User: What chemical problem does this site on an HD domain-containing protein from unclassified Candidatus Micrarchaeota pose for a minibinder?

Target: MLVEMKTRLRSLRRKVRALFDEADLRVGREKWYFDVHVLPCTSIGLKLAKEYGVDEQVVEAACLLHDVGLIGSGTENHEKRSAIRAAELLKEAGINDEKFVSSVQDAIASTALEQKPHNIESKVVRTADAMAHMTTLHYYWKAHLKKDFKDFESWFKKKIEKDYAKICFKKQKKELQPAYAYLKKLF

Starting binder: MTKKEIRKEARKLLRELIKAAKEYRKEFPPNEDGDYDPDKKEKAQEEIREYILKQAELHKLYLKA

Backbone model:
């Protein structure tokens, strides 16, 4: 049973990497999104899941899947599209337990700033997403996609405030304060 | 470098990154299907990657300054 879930999550990871790598290449870009954001988000999420004593498998699946709604679409409502797409991708990986799928979908939806996370595992995923943005090269890779510097600056100022606000735990918020201070002072 | 100098360099490199990406899109626009020429894409991505990696270096320097 546990070996089967571990194997299915490994297969899911390979599938999600392929989806993001293909999406990056489709728009004429270098493969970056999975390695720069999705994988670090998953790594941070697993570390937080251990720290806060929540289901590591739900957190892993949610982190892997949380941005799949960006593929082929804009950023608006991508969290809800990701939650819907996650059920399909979990089914393709052989993960059909309704409670597991529902927990993953709820955690993904909670990565939207305005969505209130209902449990600790959702707070973990939401926090991991924000921390992955703030501690990697994600913002700078996003910069190369912007039309001009003014467009980037407007987006970046709003984005760093949203990300810092999404951190659900006092410990992690304090840990990220130096990165937030640096990013906020760039403009 | 002081913290102020590091921030100034980071902003300069961000402007250069976005300018380079914009110039690439003008010089080598995607085809009707939205695909880029793979050979020209690789050269542009090497330049963009260099700008981005410099941001990581500047952030590390800032935290130590």
């Amino acid at each position: 049973m546990l070996v089967e879930m571990k194997t299915r999550l490994r297969s899911l990871r390979r599938k999600v990497r392929a989806l993001f790598d293909e999406a990056d290449l489709r728009v004429g870009r270098e493969k970056w999104y999975f390695d720069v954001h999705v994988l670090p988000c998953t790594s941070i999420g697993l570390k937080l899941a251990k720290e806060y004593g929540v289901d590591e498998q739900v957190v892993e699946a949610a982190c892997l899947l949380h941005d799949v709604g960006l593929i082929g679409s804009g950023t608006e409502n991508h969290e809800k599209r990701s939650a819907i797409r996650a059920a399909e991708l979990l089914k393709e990986a052989g993960i059909n337990d309704e409670k597991f799928v529902s927990s993953v979908q709820d955690a993904i939806a909670s990565t939207a700033l305005e969505q209130k996370p209902h449990n600790i595992e959702s707070k973990v995923v939401r926090t991991a997403d924000a921390m992955a943005h703030m501690t990697t090269l994600h913002y700078y890779w996003k910069a190369h996609l912007k039309k001009d510097f003014k467009d980037f600056e407007s987006w970046f100022k709003k984005k760093i405030e949203k990300d810092y606000a999404k951190i659900c735990f006092k410990k992690q918020k304090k840990e990220l304060q130096p990165a937030y201070a640096y990013l906020k002072k760039l403009f | 470098m002081t913290k102020k100098e590091i921030r100034k360099e980071a902003r300069k490199l961000l402007r250069e990154l976005i300018k380079a990406a914009k110039e690439y899109r003008k010089e080598f626009p995607p085809n009707e299907d939205g695909d880029y020429d793979p050979d020209k894409k690789e050269k542009a991505q090497e330049e963009i990657r260099e700008y981005i990696l410099k941001q990581a270096e500047l952030h590390k320097l800032y935290l130590k300054a």

Advisor: The site mixes aromatic and aliphatic side chains on helices with charged loops. A binder must cover the greasy surface while satisfying the polar groups beside it. All structures and outcomes here come from computation, and none from an experiment.

User: What does E47R do to the starting binder?

Advisor: Computed binding goes up, and this mutant becomes the parent. Neither side chain keeps a contact with the target from this spot in the second helix. Elsewhere, binder Pro30 meets target Val27 and binder Gln45 leaves target Glu30, but neither shift clearly explains the gain.

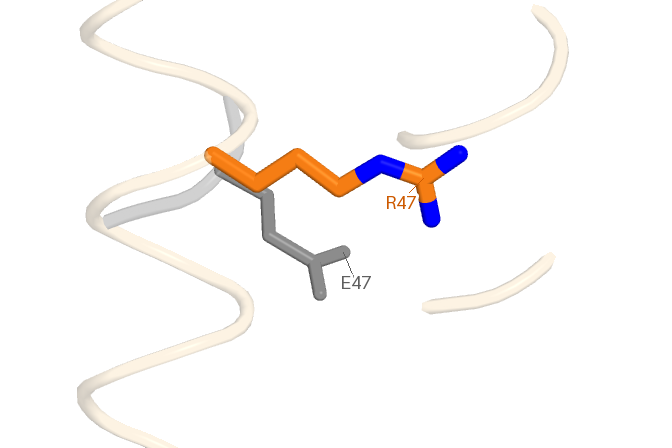
E47R, with the old side chain gray and the new one orange; target residues, blue in close-ups, are too distant to appear. These views use one predicted model apiece and draw its polar contacts as dashes; some don't hold up in repeat predictions, and the text doesn't count them.

User: And R11H, in the first helix?

Advisor: Predicted affinity is lower. Like arginine, histidine touches target Leu186 and Phe187 and hydrogen-bonds to the Leu186 backbone. The cost may be indirect, since binder Arg25 loses its bond to the backbone of target Lys146.

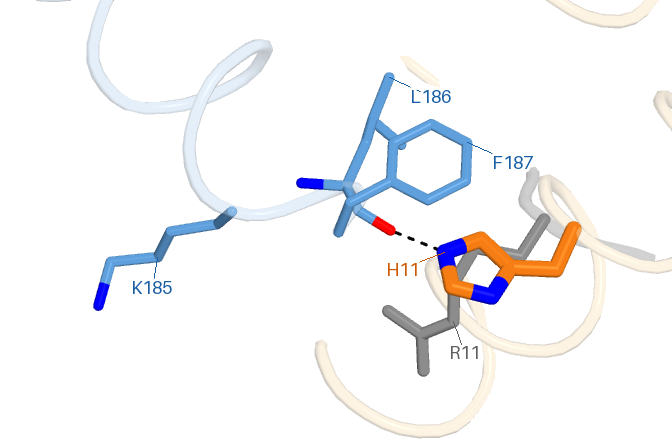
R11H beside target Lys185, Leu186 and Phe187.

User: What about R25Q, further along that helix?

Advisor: This mutant is predicted to bind more weakly. Arginine hydrogen-bonds to the backbone of target His144 and Lys146, whereas glutamine only rests against target Arg29. A long, positive donor probably suits the carbonyls where that target helix ends.

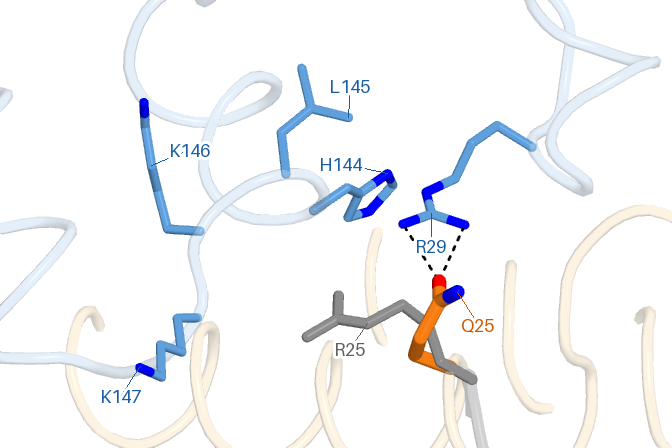
R25Q with target Arg29 and His144 through Lys147.

User: How does R15K fare?

Advisor: Computed binding goes down sharply. Both side chains lie against target Phe149, though binder Pro30 loses target Val27. Arginine's flat guanidinium may suit the ring better, but the contacts leave so large a drop unexplained.

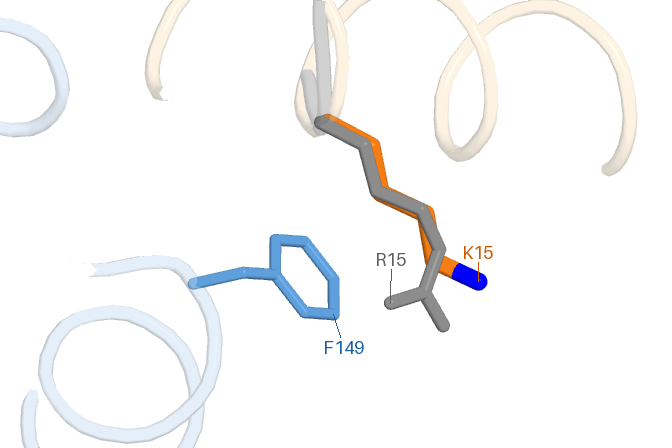
R15K next to target Phe149.

User: What happens with L17N?

Advisor: Predicted binding is much weaker. Leucine sits against target His144, while asparagine only grazes it and Ala143. The polar amide likely covers this helix face poorly.

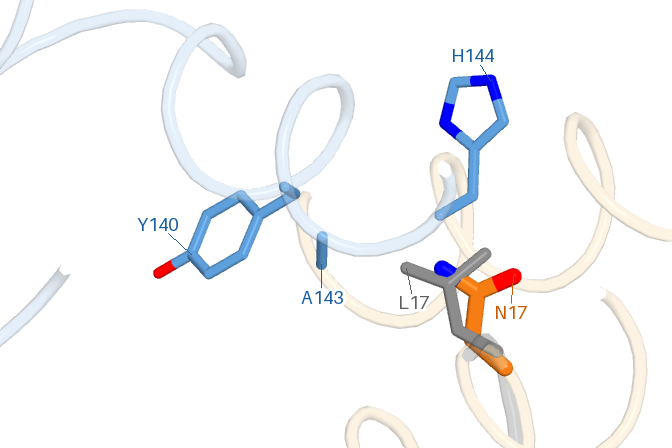
L17N with target Tyr140, Ala143 and His144.

User: And P30K, in the binder's loop?

Advisor: Predicted affinity is essentially unchanged, so the parent stays. Lysine gives up proline's contact with target Val27, suggesting that this contact matters little.

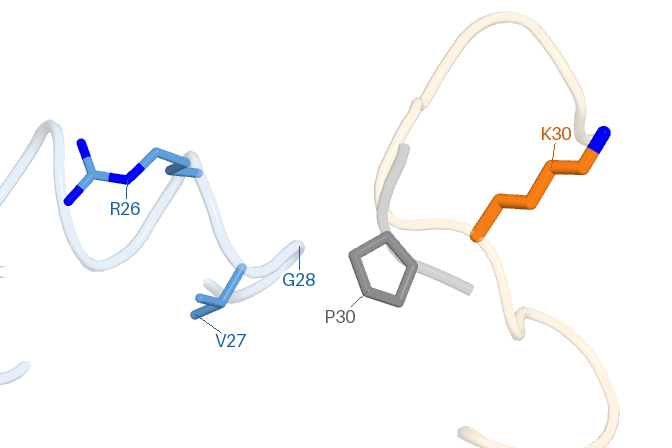
P30K near target Arg26, Val27 and Gly28.

User: What is the effect of L14R?

Advisor: The predicted effect is strongly negative. Leucine nestles among target Tyr140, Phe152 and Phe187. With arginine, the binder cannot be placed reliably, so its contacts are unknown. Burying a charge among those rings is plausibly the problem.

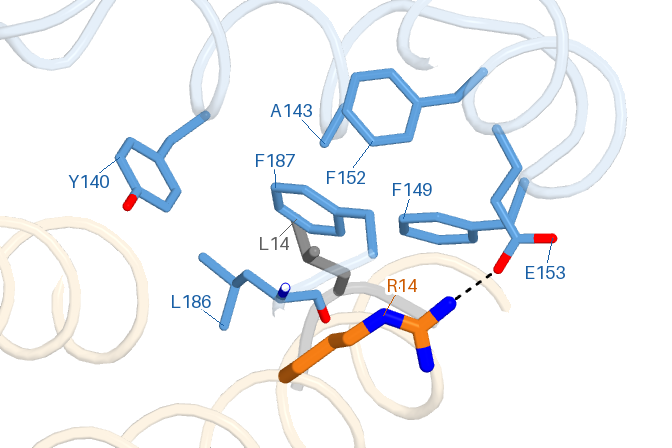
L14R amid target residues including Tyr140, Phe152 and Phe187.

User: What about Y62Q, near the binder's C-terminus?

Advisor: Predicted affinity is far lower. Glutamine still reaches target Tyr182, but binder His59 loses target Ala179. A broad ring may hold this end of the helix in place better than a flexible amide.

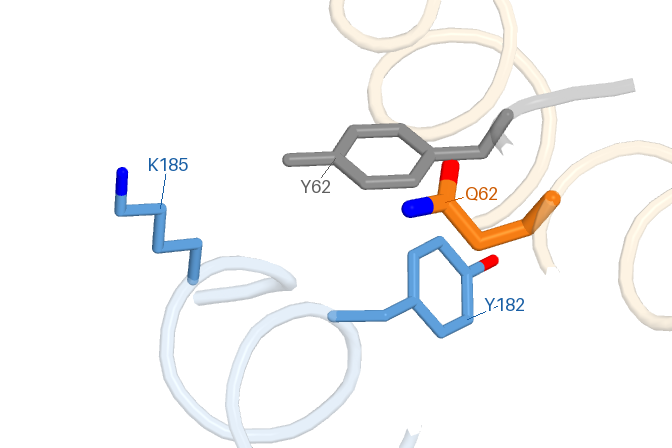
Y62Q beside target Tyr182 and Lys185.

User: How does R25L compare with the parent?

Advisor: It is predicted to bind far more weakly. Leucine just brushes target Arg29 and cannot replace arginine's hydrogen bonds. Glutamine loses them too, which supports the inference that these backbone bonds matter.

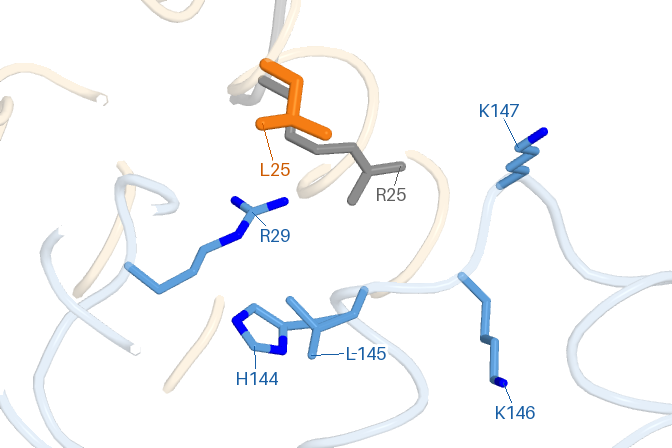
R25L with target Arg29 and His144 through Lys147.

User: And R49F, in the second helix?

Advisor: Computed binding goes down. Phenylalanine trades a salt bridge with target Glu30 for contact with target Trp141, and binder Ile48 loses target His144. The aromatic contact apparently does not repay these losses.

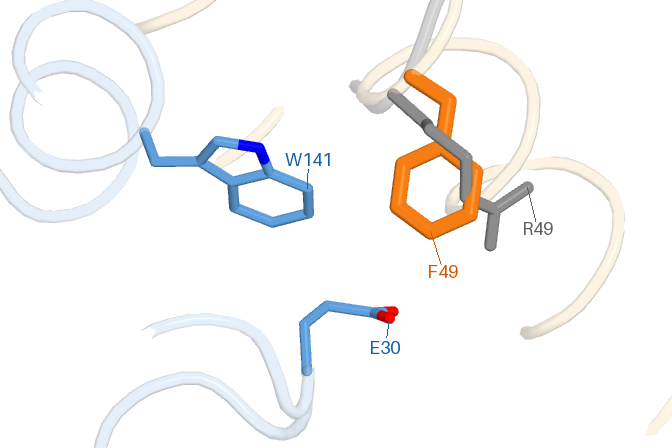
R49F with target Glu30 and Trp141.

User: What does R7H/D33N do?

Advisor: Predicted binding is stronger, and both substitutions enter the parent. In the first helix, Arg7 touches only target Lys185, while His7 adds target Tyr182 and Leu186 and hydrogen-bonds to the Tyr182 backbone. Binder loop residue 33 stays clear of the target in either form. Histidine's fit is a plausible cause, but neither substitution is tested alone.

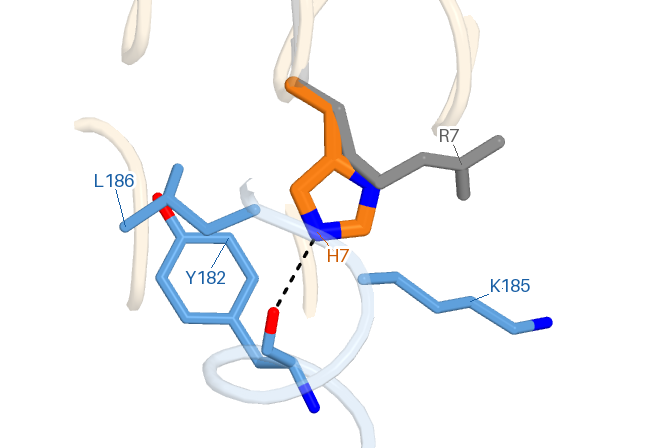
R7H with target Tyr182, Lys185 and Leu186.

User: What about I18V?

Advisor: The predicted effect is positive, making this the parent. Valine keeps isoleucine's contacts with target Asp148, Phe149 and Phe152 but drops Ala143. Binder Leu14 gains target Phe187 and binder Leu17 gains target Tyr140, so the smaller side chain may let the first helix settle more snugly.

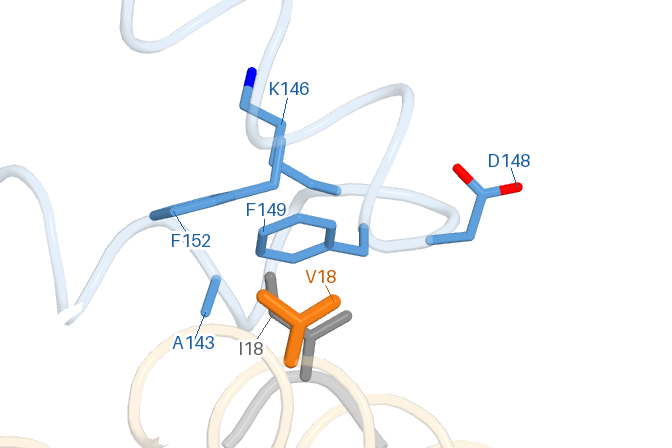
I18V with target Ala143, Lys146, Asp148, Phe149 and Phe152.

User: How does L14Q/I52L fare?

Advisor: Computed binding falls steeply. Gln14 stays among the target's aromatic rings but loses target Leu186. In the second helix, Leu52 keeps target Tyr140 and Trp141 but loses Leu137. A buried amide or the altered branching could be responsible, and this mutant cannot separate them.

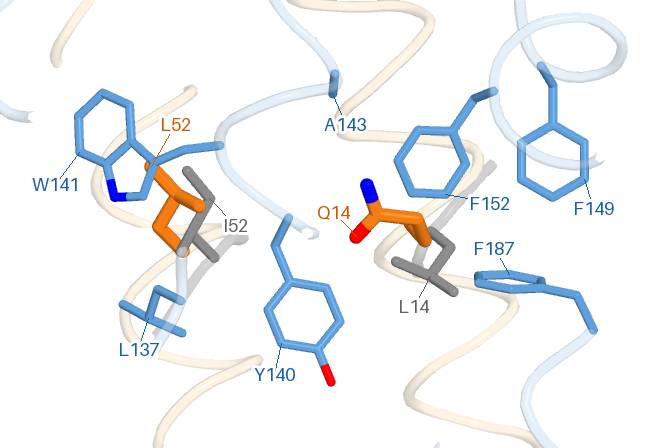
L14Q/I52L with target residues including Leu137, Tyr140, Trp141 and Phe152.

User: And Q45K, in the second helix?

Advisor: Predicted affinity is lower. Glutamine already touches target Glu30, and lysine adds a salt bridge to it. The contacts do not explain the loss, though lysine might compete with binder Arg49 for the same carboxylate.

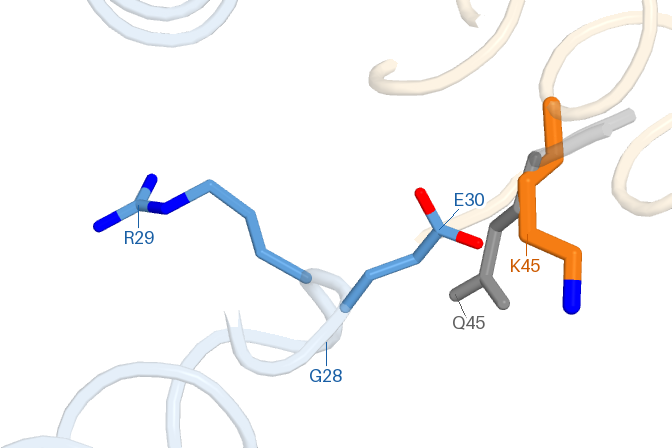
Q45K near target Gly28, Arg29 and Glu30.

User: What happens with L14F/Q55M?

Advisor: Predicted binding is much weaker. Phe14 retains leucine's partners and adds target Ala143, which binder Ala21 loses. Met55 lies against target Tyr140, as glutamine does. The larger ring may crowd the pocket, but the methionine could also contribute.

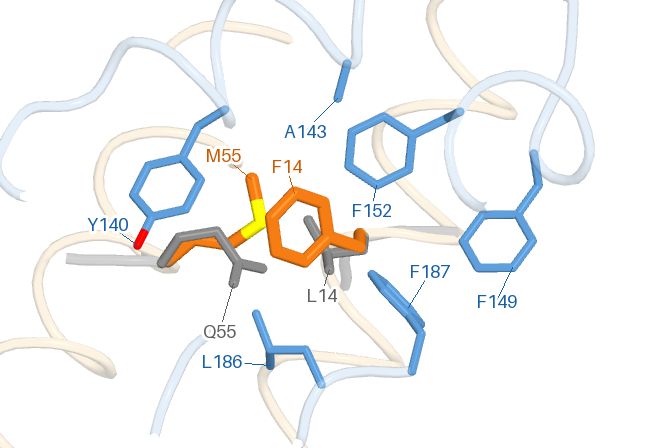
L14F/Q55M with target residues including Tyr140, Ala143, Phe152 and Phe187.

User: What about H59Y?

Advisor: Computed binding stays about level, and the parent is kept. Both rings touch target Ala179 and Tyr182. Tyrosine adds a hydrogen bond to the Ala179 backbone, perhaps merely replacing one with water.

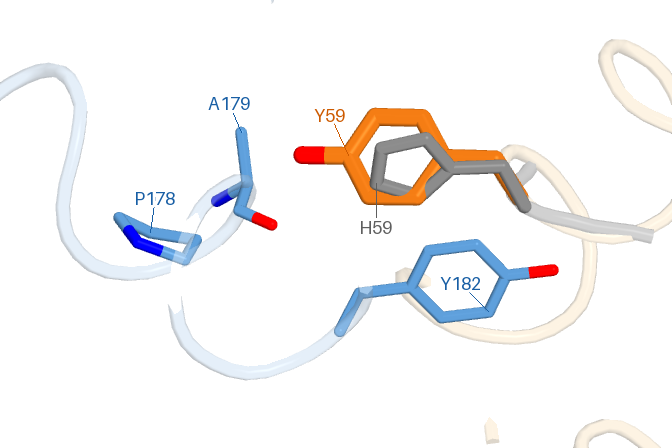
H59Y with target Pro178, Ala179 and Tyr182.

User: Which design is best overall, and what does this target want?

Advisor: The best carries R7H/I18V/D33N/E47R and is predicted to bind far more tightly than the starting binder, with a confidently modelled interface.

Final binder: MTKKEIHKEARKLLRELVKAAKEYRKEFPPNENGDYDPDKKEKAQERIREYILKQAELHKLYLKA

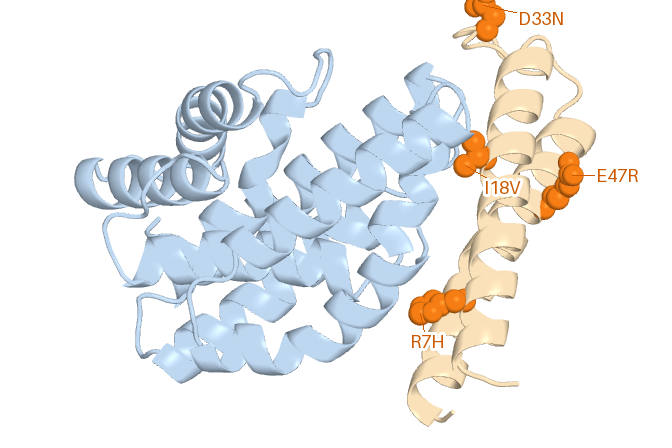
The final complex, with the target pale blue, the binder pale orange and the side chains that differ from the start as orange spheres.

The predictions favor a closely fitted, nonpolar center. Binder Leu14, Leu17 and Val18 cover the patch formed by target Tyr140, Ala143, Phe149 and Phe152, while binder Ile52 meets target Leu137 and Trp141. Around that center, they favor binder Arg25 for backbone hydrogen bonds, Arg49 for target Glu30, Arg15 against target Phe149, Arg11 by target Leu186 and Tyr62 against target Tyr182. The binder's His7 and Asn33 are supported only as a pair, and its Arg47 helps without a lasting contact.

The predictions disfavor charge at binder position 14, an amide at 17 or 62, and the tested replacements for Arg11, Arg15, Arg25 and Arg49. Glutamine and phenylalanine at 14 are suspect, though neither is isolated. Binder positions 30 and 59 tolerate the substitutions tried, and an extra salt bridge or hydrogen bond does not by itself ensure higher predicted affinity.